The target is a HEPN domain-containing protein from a Chloroflexia bacterium.

Target sequence: MIRGRDFLPVGQFLEKLAGEASERTRTGRAYYAAFLEARQFCEDRLGYERVKSGGEHVTVPRLMATVDAKLEVDLAFLRQLRNHADYDLHFAEETIWLQLLDAVDQANEIIARLDELAAPGTDA

Starting antibody Fv, with heavy and light chains each numbered sequentially: VH: EVHLVESGGALVKPGGSLKLSCAASGFTFSDKNMSWVRQTPDKRLEWVATIYSPRNLKYYPDSVKGQFTISRDNAKNTLYLQMSSLKSEDTAMYYCSIRISFSSDYWGQGTSVTVSS VL: DVLMTQTPLSLPVSLGDQASISCKSSQSLSDGYWANKLEWYLQKPGQSPKLLVYKISNRASGVPDRFSGSGSGTDFTLKISRVEAEDLGTYYCFQDLGISHAFGGGTKLEIK

In silico complex, binder last:
Amino acid sequence: MIRGRDFLPVGQFLEKLAGEASERTRTGRAYYAAFLEARQFCEDRLGYERVKSGGEHVTVPRLMATVDAKLEVDLAFLRQLRNHADYDLHFAEETIWLQLLDAVDQANEIIARLDELAAPGTDA
Amino acid sequence: EVHLVESGGALVKPGGSLKLSCAASGFTFSDKNMSWVRQTPDKRLEWVATIYSPRNLKYYPDSVKGQFTISRDNAKNTLYLQMSSLKSEDTAMYYCSIRISFSSDYWGQGTSVTVSS
Amino acid sequence: DVLMTQTPLSLPVSLGDQASISCKSSQSLSDGYWANKLEWYLQKPGQSPKLLVYKISNRASGVPDRFSGSGSGTDFTLKISRVEAEDLGTYYCFQDLGISHAFGGGTKLEIK
């Protein structure tokens, strides 16, 4: 059994490989860690039933907005960073690169907020 | 445990040069963004350089651009600040700092630079 | 480079008072990502600066909840609901623009 957050330590291992490709890969792992934790929250608390399609990347943030509008925005932003990391071979602006460097911290903030929302007390 | 120790501060004459060091331990040095910040005698803080990993992108305020150079040696876990054409206005306590995450930072104790005739 | 202006320069208080510190940016940023990178630092006597608040309103690790940050655009505020002796020192606001950074001039919080 694996959780979304289990991808973050793999990203830390990639830190030892110098270069842009390693940082871009870490960004992708950061997004998937946050997304999968959000999806698990939706299944556990919001009655979400899995649909085997890419549409989950749109549906999950929309469901998150019903409990925390900031989570929808933050997930969508982190997805855009992953898209830059995966598909943009050249960045026109260095500020996009500087945003990518924040991706792991952004994922950790999303996961921490999800953990806070999931802990209303003792709930089975 | 994160630990930063600055060194190399000295008394220098105007127009002189100096190279500061920041020895780092307790974290993976090569993947962290690090900065130099100085505190002038009137207690103002001034950002003077940042280096972003892993591409080693370097940025400076206009006040020291072309005068200071930030660099790092990942094999020695050491950050540097090369200062040239020093002026009395560069007299300050120089700190290195690191941002481990959005919510957590570390600073050294500083090294003192005095530029005086 | 952006200029950050803090007021007041000195803020004498009695223990238990509420304190409020203002920070103004010389420019309003159109990019919401960087506009949110406003921070507060505390330097206690004889110590190095330490992060207190990040992204306008988020407390750094270990910072008590009597500290709160707020603001938007060019105007930002740090409030301390009940000042304690350990809160004394100099407070700095800070703007992280990625390619440029700037500190405010500082506000010394001291016992009256």

All structures and binding outcomes here are computer predictions, not measurements.

Trial 1 changes heavy S to D at position 53 and L to M at position 57, both in CDR-H2, and light G to S at position 32. Heavy S53 grazes target W97 and L101, heavy L57 grazes target E94, W97 and L98, and light G32 makes no lasting contact. Should this variant bind worse than the starting design?

Prediction: No, it should bind better, and it becomes the incumbent, the design to beat. Heavy M57 settles against target E94, W97 and L98, while heavy D31 and R55 gain salt bridges to target R26 and E20. Flexible methionine may fit this patch better, though the mutations are not tested separately.

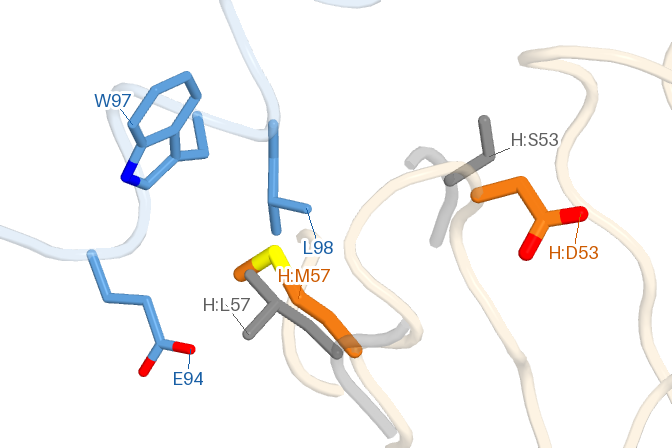
Heavy L to M at position 57 and S to D at position 53 near target E94, W97 and L98, with old side chains gray, new ones orange and the target blue. The close-ups each come from a single predicted structure, whose polar contacts are dashed; some don't hold up in repeat predictions, and the text doesn't count them.

Trial 2 changes heavy R to S at position 55, light D to L at position 31 and light I to L at position 99. Heavy R55 pairs with target E20 and E23 and rests on W97; the light residues only brush the target. Would this bind less well than the incumbent?

Prediction: Yes, far less well, with no reliable pose. Serine has neither the charge nor the reach of arginine, a plausible cause.

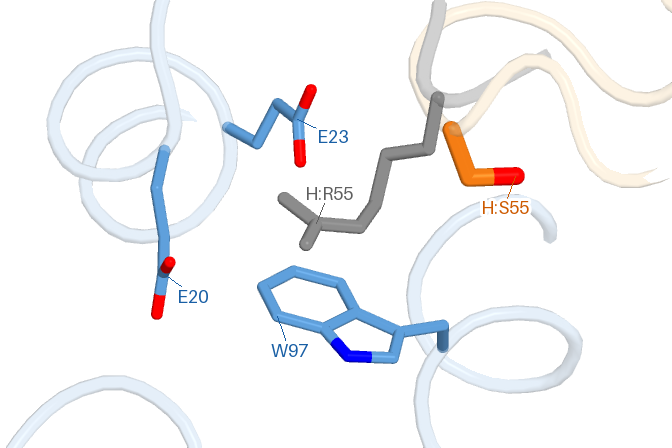
Heavy R to S at position 55, overlaid on the earlier pose near target E20, E23 and W97.

Trial 3 changes heavy Y to L at position 52, light K to Y at position 55 and light G to V at position 98. Heavy Y52 covers target L98 and L101, light K55 pairs with target E109, and light G98 skims target L98. Does this outperform the incumbent?

Prediction: No, it does far worse, and its placement is uncertain. Losing an aromatic contact and a salt bridge together may be too costly.

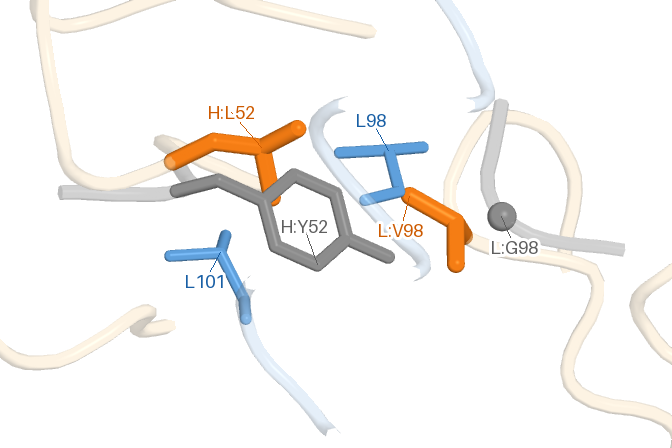
Heavy Y to L at position 52 and light G to V at position 98, overlaid on the earlier pose near target L98 and L101.

Trial 4 changes heavy S to H at position 30, Y to L at position 52 and R to F at position 55. These respectively graze target E15, cover L98 and L101, and bridge to E20 and E23. Is the target held more firmly?

Prediction: No, less firmly. Heavy H30 hydrogen-bonds to the target backbone at E15 and K16, but heavy L52 misses target L101 and heavy F55 cannot form salt bridges. The losses apparently outweigh the gain.

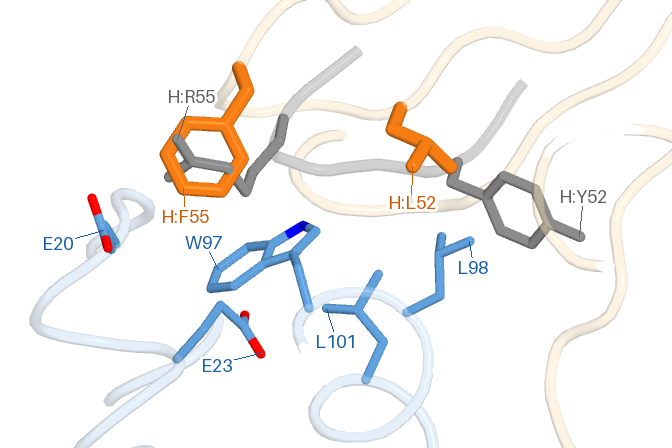
Heavy R to F at position 55 and Y to L at position 52 near target E20, E23, W97, L98 and L101.

Trial 5 changes heavy S to A at position 30, Y to P at position 52 and S to L at position 101. The serines lightly touch target E15 and D105, and the tyrosine spans target L98 and L101. Should binding be worse?

Prediction: Yes, far worse. Heavy P52 reaches only target L98, and the salt bridges to target R26 and E20 disappear. Proline may be too short and may also distort the loop.

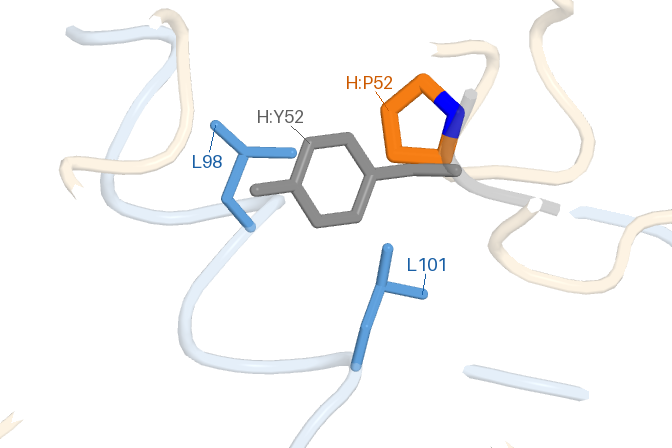
Heavy Y to P at position 52 near target L98 and L101.

Trial 6 changes light D to E at position 31, S to D at position 32 and I to K at position 99. Light D31 brushes target Q99, light S32 has no stable partner, and light I99 grazes target T95 and L98. Would this bind less well?

Prediction: No, about as well, so the incumbent stays. Light K99 bridges to target E94 and light Y33 gains a hydrogen bond to target Q106, but light Y54 loses its bond to target E109. These shifts may cancel.

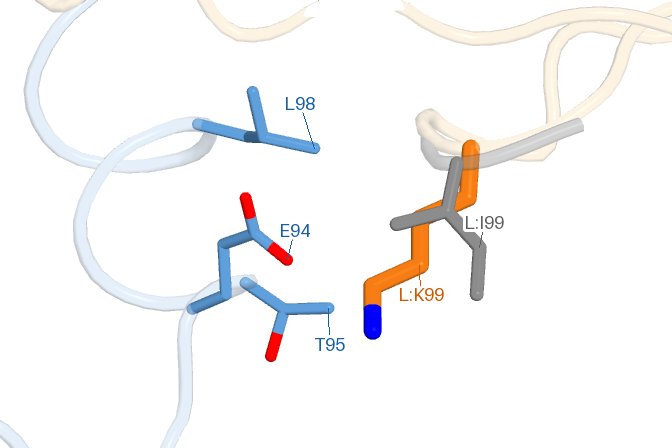
Light I to K at position 99 near target E94, T95 and L98.

Trial 7 changes heavy F to Y at position 102 and light I to K at position 99. Heavy F102, in CDR-H3, lies along target D102, D105, Q106 and E109, while light I99 skims target T95 and L98. Does this outperform the incumbent?

Prediction: Yes, and both mutations carry forward. Heavy Y102 keeps the same contacts, including a backbone hydrogen bond to target D105, and light K99 pairs with target E94. Both plausibly suit this acidic surface, but the lysine's neutral showing in trial 6 leaves the credit uncertain.

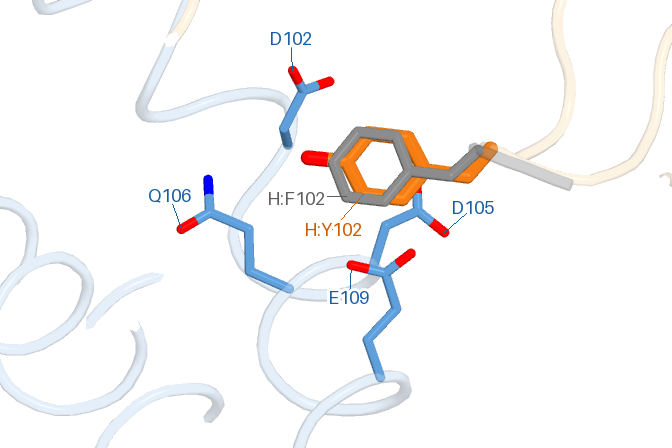
Heavy F to Y at position 102 near target D102, D105, Q106 and E109.

Trial 8 changes heavy Y to K at position 102 and light Y to W at position 33. Heavy Y102 lines the target helix from D102 to E109; light Y33 touches target F77 and Q99 and hydrogen-bonds to D102. Is the grip firmer?

Prediction: No, far weaker. Light W33 adds contacts, including target L78 and L81, but heavy K102 merely grazes target E109. A complementary charge seems a poor substitute for the ring, though the tryptophan may share the blame.

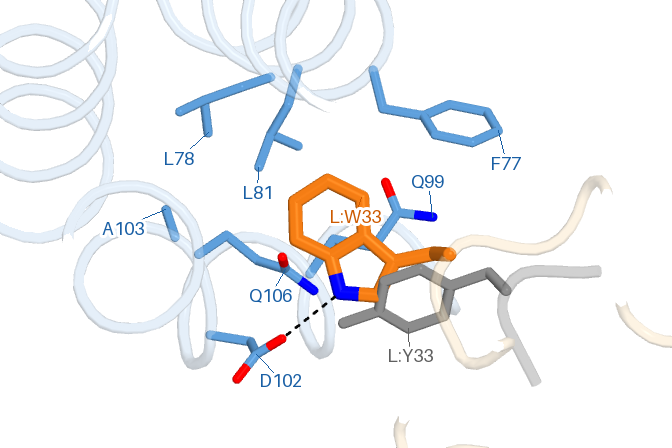
Light Y to W at position 33 near target F77, L78, L81, Q99 and D102.

Trial 9 changes heavy Y to H at position 59, light K to Q at position 37 and light K to S at position 55. Heavy Y59 hydrogen-bonds to target E94, and the lysines pair with target D102 and E109. Should binding be worse?

Prediction: Yes, far worse, with no dependable pose. Removing positive charges that face an acidic helix is a likely reason, and histidine may fall short of target E94.

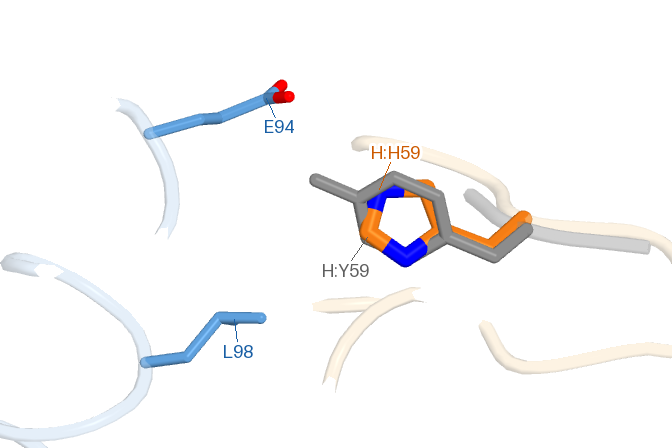
Heavy Y to H at position 59, overlaid on the earlier pose near target E94 and L98.

Trial 10 changes heavy N to Q at position 33, heavy Y to M at position 102 and light S to L at position 30. Only the tyrosine has steady contacts, with target D102, D105, Q106 and E109. Would this bind less well?

Prediction: Yes, less well. Heavy M102 keeps the backbone hydrogen bond but loses target E109, suggesting that a broad ring covers this helix better.

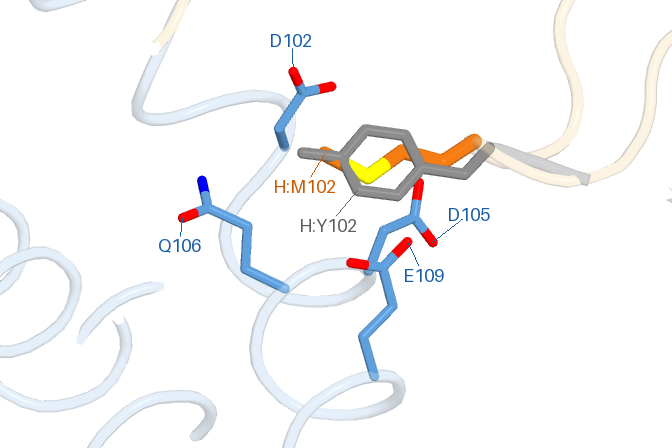
Heavy Y to M at position 102 near target D102, D105, Q106 and E109.

Trial 11 changes heavy D to L at position 31, heavy D to V at position 105 and light S to L at position 30. Heavy D31 touches target A18 and sits near the like-charged E23; the others have no steady contact. Does this outperform the incumbent?

Prediction: Yes, and it becomes the new incumbent. None of the new side chains holds the target, but heavy F29 and S30 now engage target E15 and A18. Shedding negative charge may ease repulsion and let CDR-H1 settle.

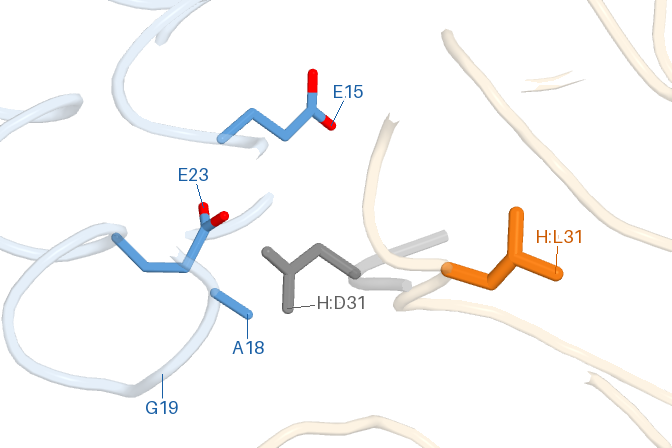
Heavy D to L at position 31 near target E15, A18, G19 and E23.

Trial 12 changes heavy Y to F at position 102 and light G to V at position 98. Heavy Y102 rests on target D102, D105 and E109, and light G98 skims target L98. Is the target held more firmly?

Prediction: No, far less firmly. Heavy F102 keeps the tyrosine's contacts and light V98 presses on target T95 and L98, yet several CDR-H1 contacts vanish. Phenylalanine served in earlier incumbents, so suspicion falls on valine, also present in trial 3, which may crowd the interface.

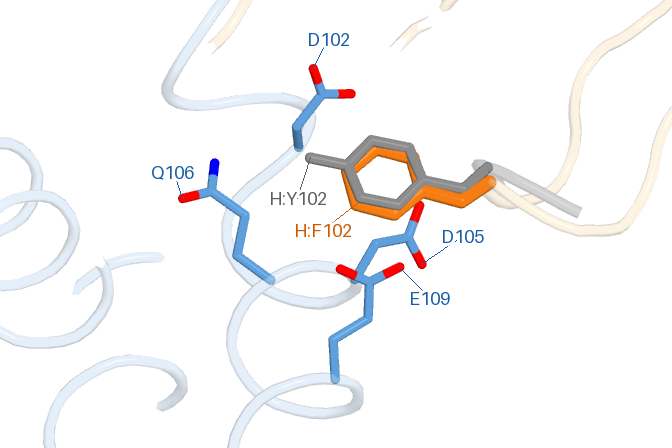
Heavy Y to F at position 102 near target D102, D105, Q106 and E109.

Trial 13 changes heavy Y to K at position 52 and S to T at position 101. The tyrosine covers target L98 and L101, and the serine brushes target D105. Should binding be worse?

Prediction: Yes, far worse. Heavy T101 behaves much like serine, but heavy K52 loses target L101. A slender, charged side chain probably suits these leucines poorly.

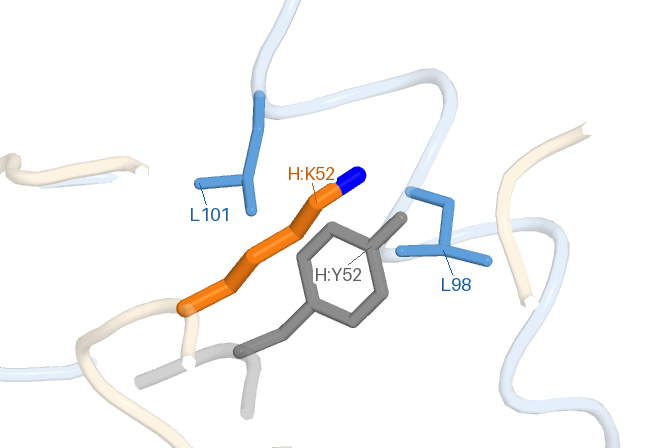
Heavy Y to K at position 52 near target L98 and L101.

Trial 14 changes heavy P to I at position 54, light Y to F at position 33 and light K to R at position 55. Heavy P54 touches target G19, E20 and W97, light Y33 hydrogen-bonds to target D102 and Q106, and light K55 pairs with target E109. Would this bind less well?

Prediction: Yes, less well. Light R55 keeps the salt bridge and heavy I54 shifts to target E23, W97 and L101, but light F33 only grazes target Q99. The missing hydroxyl is a likely cost.

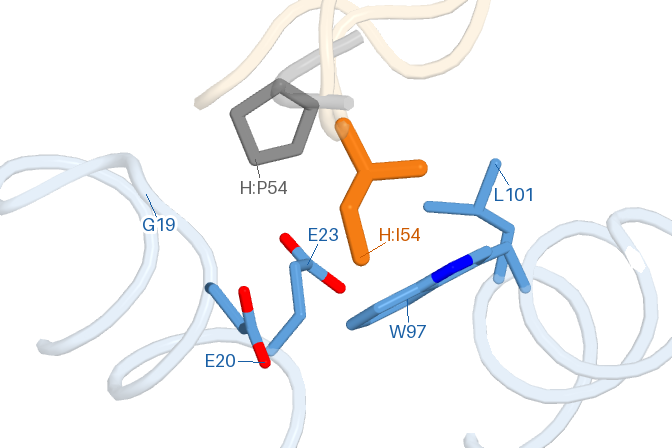
Heavy P to I at position 54 near target G19, E20, E23, W97 and L101.

Trial 15 changes heavy S to D at position 101, light K to R at position 37 and light K to R at position 99. The serine brushes target D105, and the lysines pair with target D102 and E94. Does this outperform the incumbent?

Prediction: No, it underperforms. The arginines preserve the salt bridges, but heavy D101 sits beside target D105 and probably repels it. Some CDR-H1 contacts also drop away.

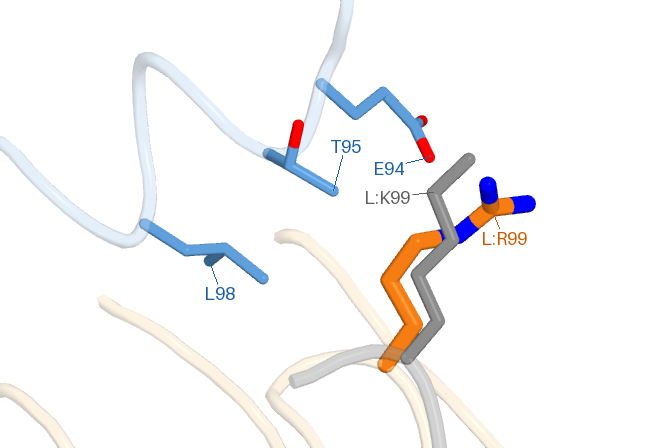
Light K to R at position 99 near target E94, T95 and L98.

Trial 16 changes heavy Y to R at position 52, D to K at position 53 and Y to S at position 59. These respectively cover target L98 and L101, graze W97 and L101, and hydrogen-bond to E94. Is the grip firmer?

Prediction: No, far weaker. Heavy K53 gains salt bridges to target E15 and E23, but heavy R52 misses target L101 and heavy S59 loses its hold. New charge pairs apparently cannot make up for the tyrosines.

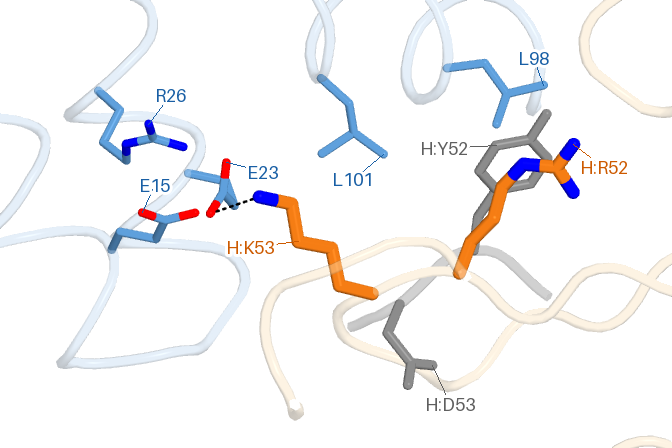
Heavy D to K at position 53 and Y to R at position 52 near target E15, E23, L98 and L101.

Trial 17 changes heavy Y to M at position 52, M to H at position 57 and Y to N at position 102. These respectively lie against target L98 and L101; E94, W97 and L98; and D102, D105 and E109. Should binding be worse?

Prediction: Yes, far worse, and the pose moves. Heavy M52 loses target L101, heavy H57 keeps only target E94, and heavy N102 hydrogen-bonds to target D102 but misses E109. Reduced packing along the helix is the likely cause.

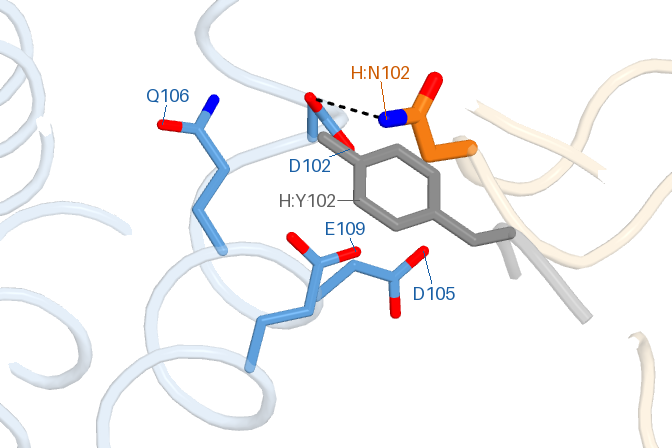
Heavy Y to N at position 102 near target D102, D105, Q106 and E109.

The best design comes from trial 11 and carries the mutations of trials 1, 7 and 11. It is predicted to bind far better than the start, with a confidently modelled interface.

Final sequence: VH: EVHLVESGGALVKPGGSLKLSCAASGFTFSLKNMSWVRQTPDKRLEWVATIYDPRNMKYYPDSVKGQFTISRDNAKNTLYLQMSSLKSEDTAMYYCSIRISYSSVYWGQGTSVTVSS VL: DVLMTQTPLSLPVSLGDQASISCKSSQSLLDSYWANKLEWYLQKPGQSPKLLVYKISNRASGVPDRFSGSGSGTDFTLKISRVEAEDLGTYYCFQDLGKSHAFGGGTKLEIK

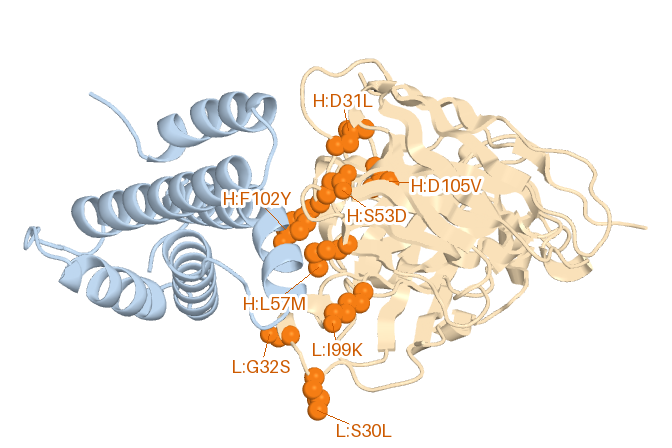
The final complex, with the target pale blue, the binder pale orange and the mutated side chains as orange spheres.

The predictions favor a binder that covers the target's hydrophobic W97, L98 and L101 and complements the surrounding acids, although mutations always came in groups, so individual roles are inferred. Heavy Y52 spans the leucines, and every variant replacing it fares worse. Heavy P54 and M57 add nonpolar packing around target W97, and heavy position 102 does best with an aromatic ring along target D102 to E109.

Positive side chains are favored where they meet target acids: heavy K32 with E15 and E23, heavy R55 with E20, light K37 with D102, light K55 with E109 and light K99 with E94. Tyrosine hydroxyls appear useful at heavy position 59, facing target E94, and light position 33, facing target D102 and Q106.

The predictions argue against acidic side chains at heavy positions 31 and 101, valine in place of light G98, and trading a well-seated aromatic ring for a charge, even on so acidic a target.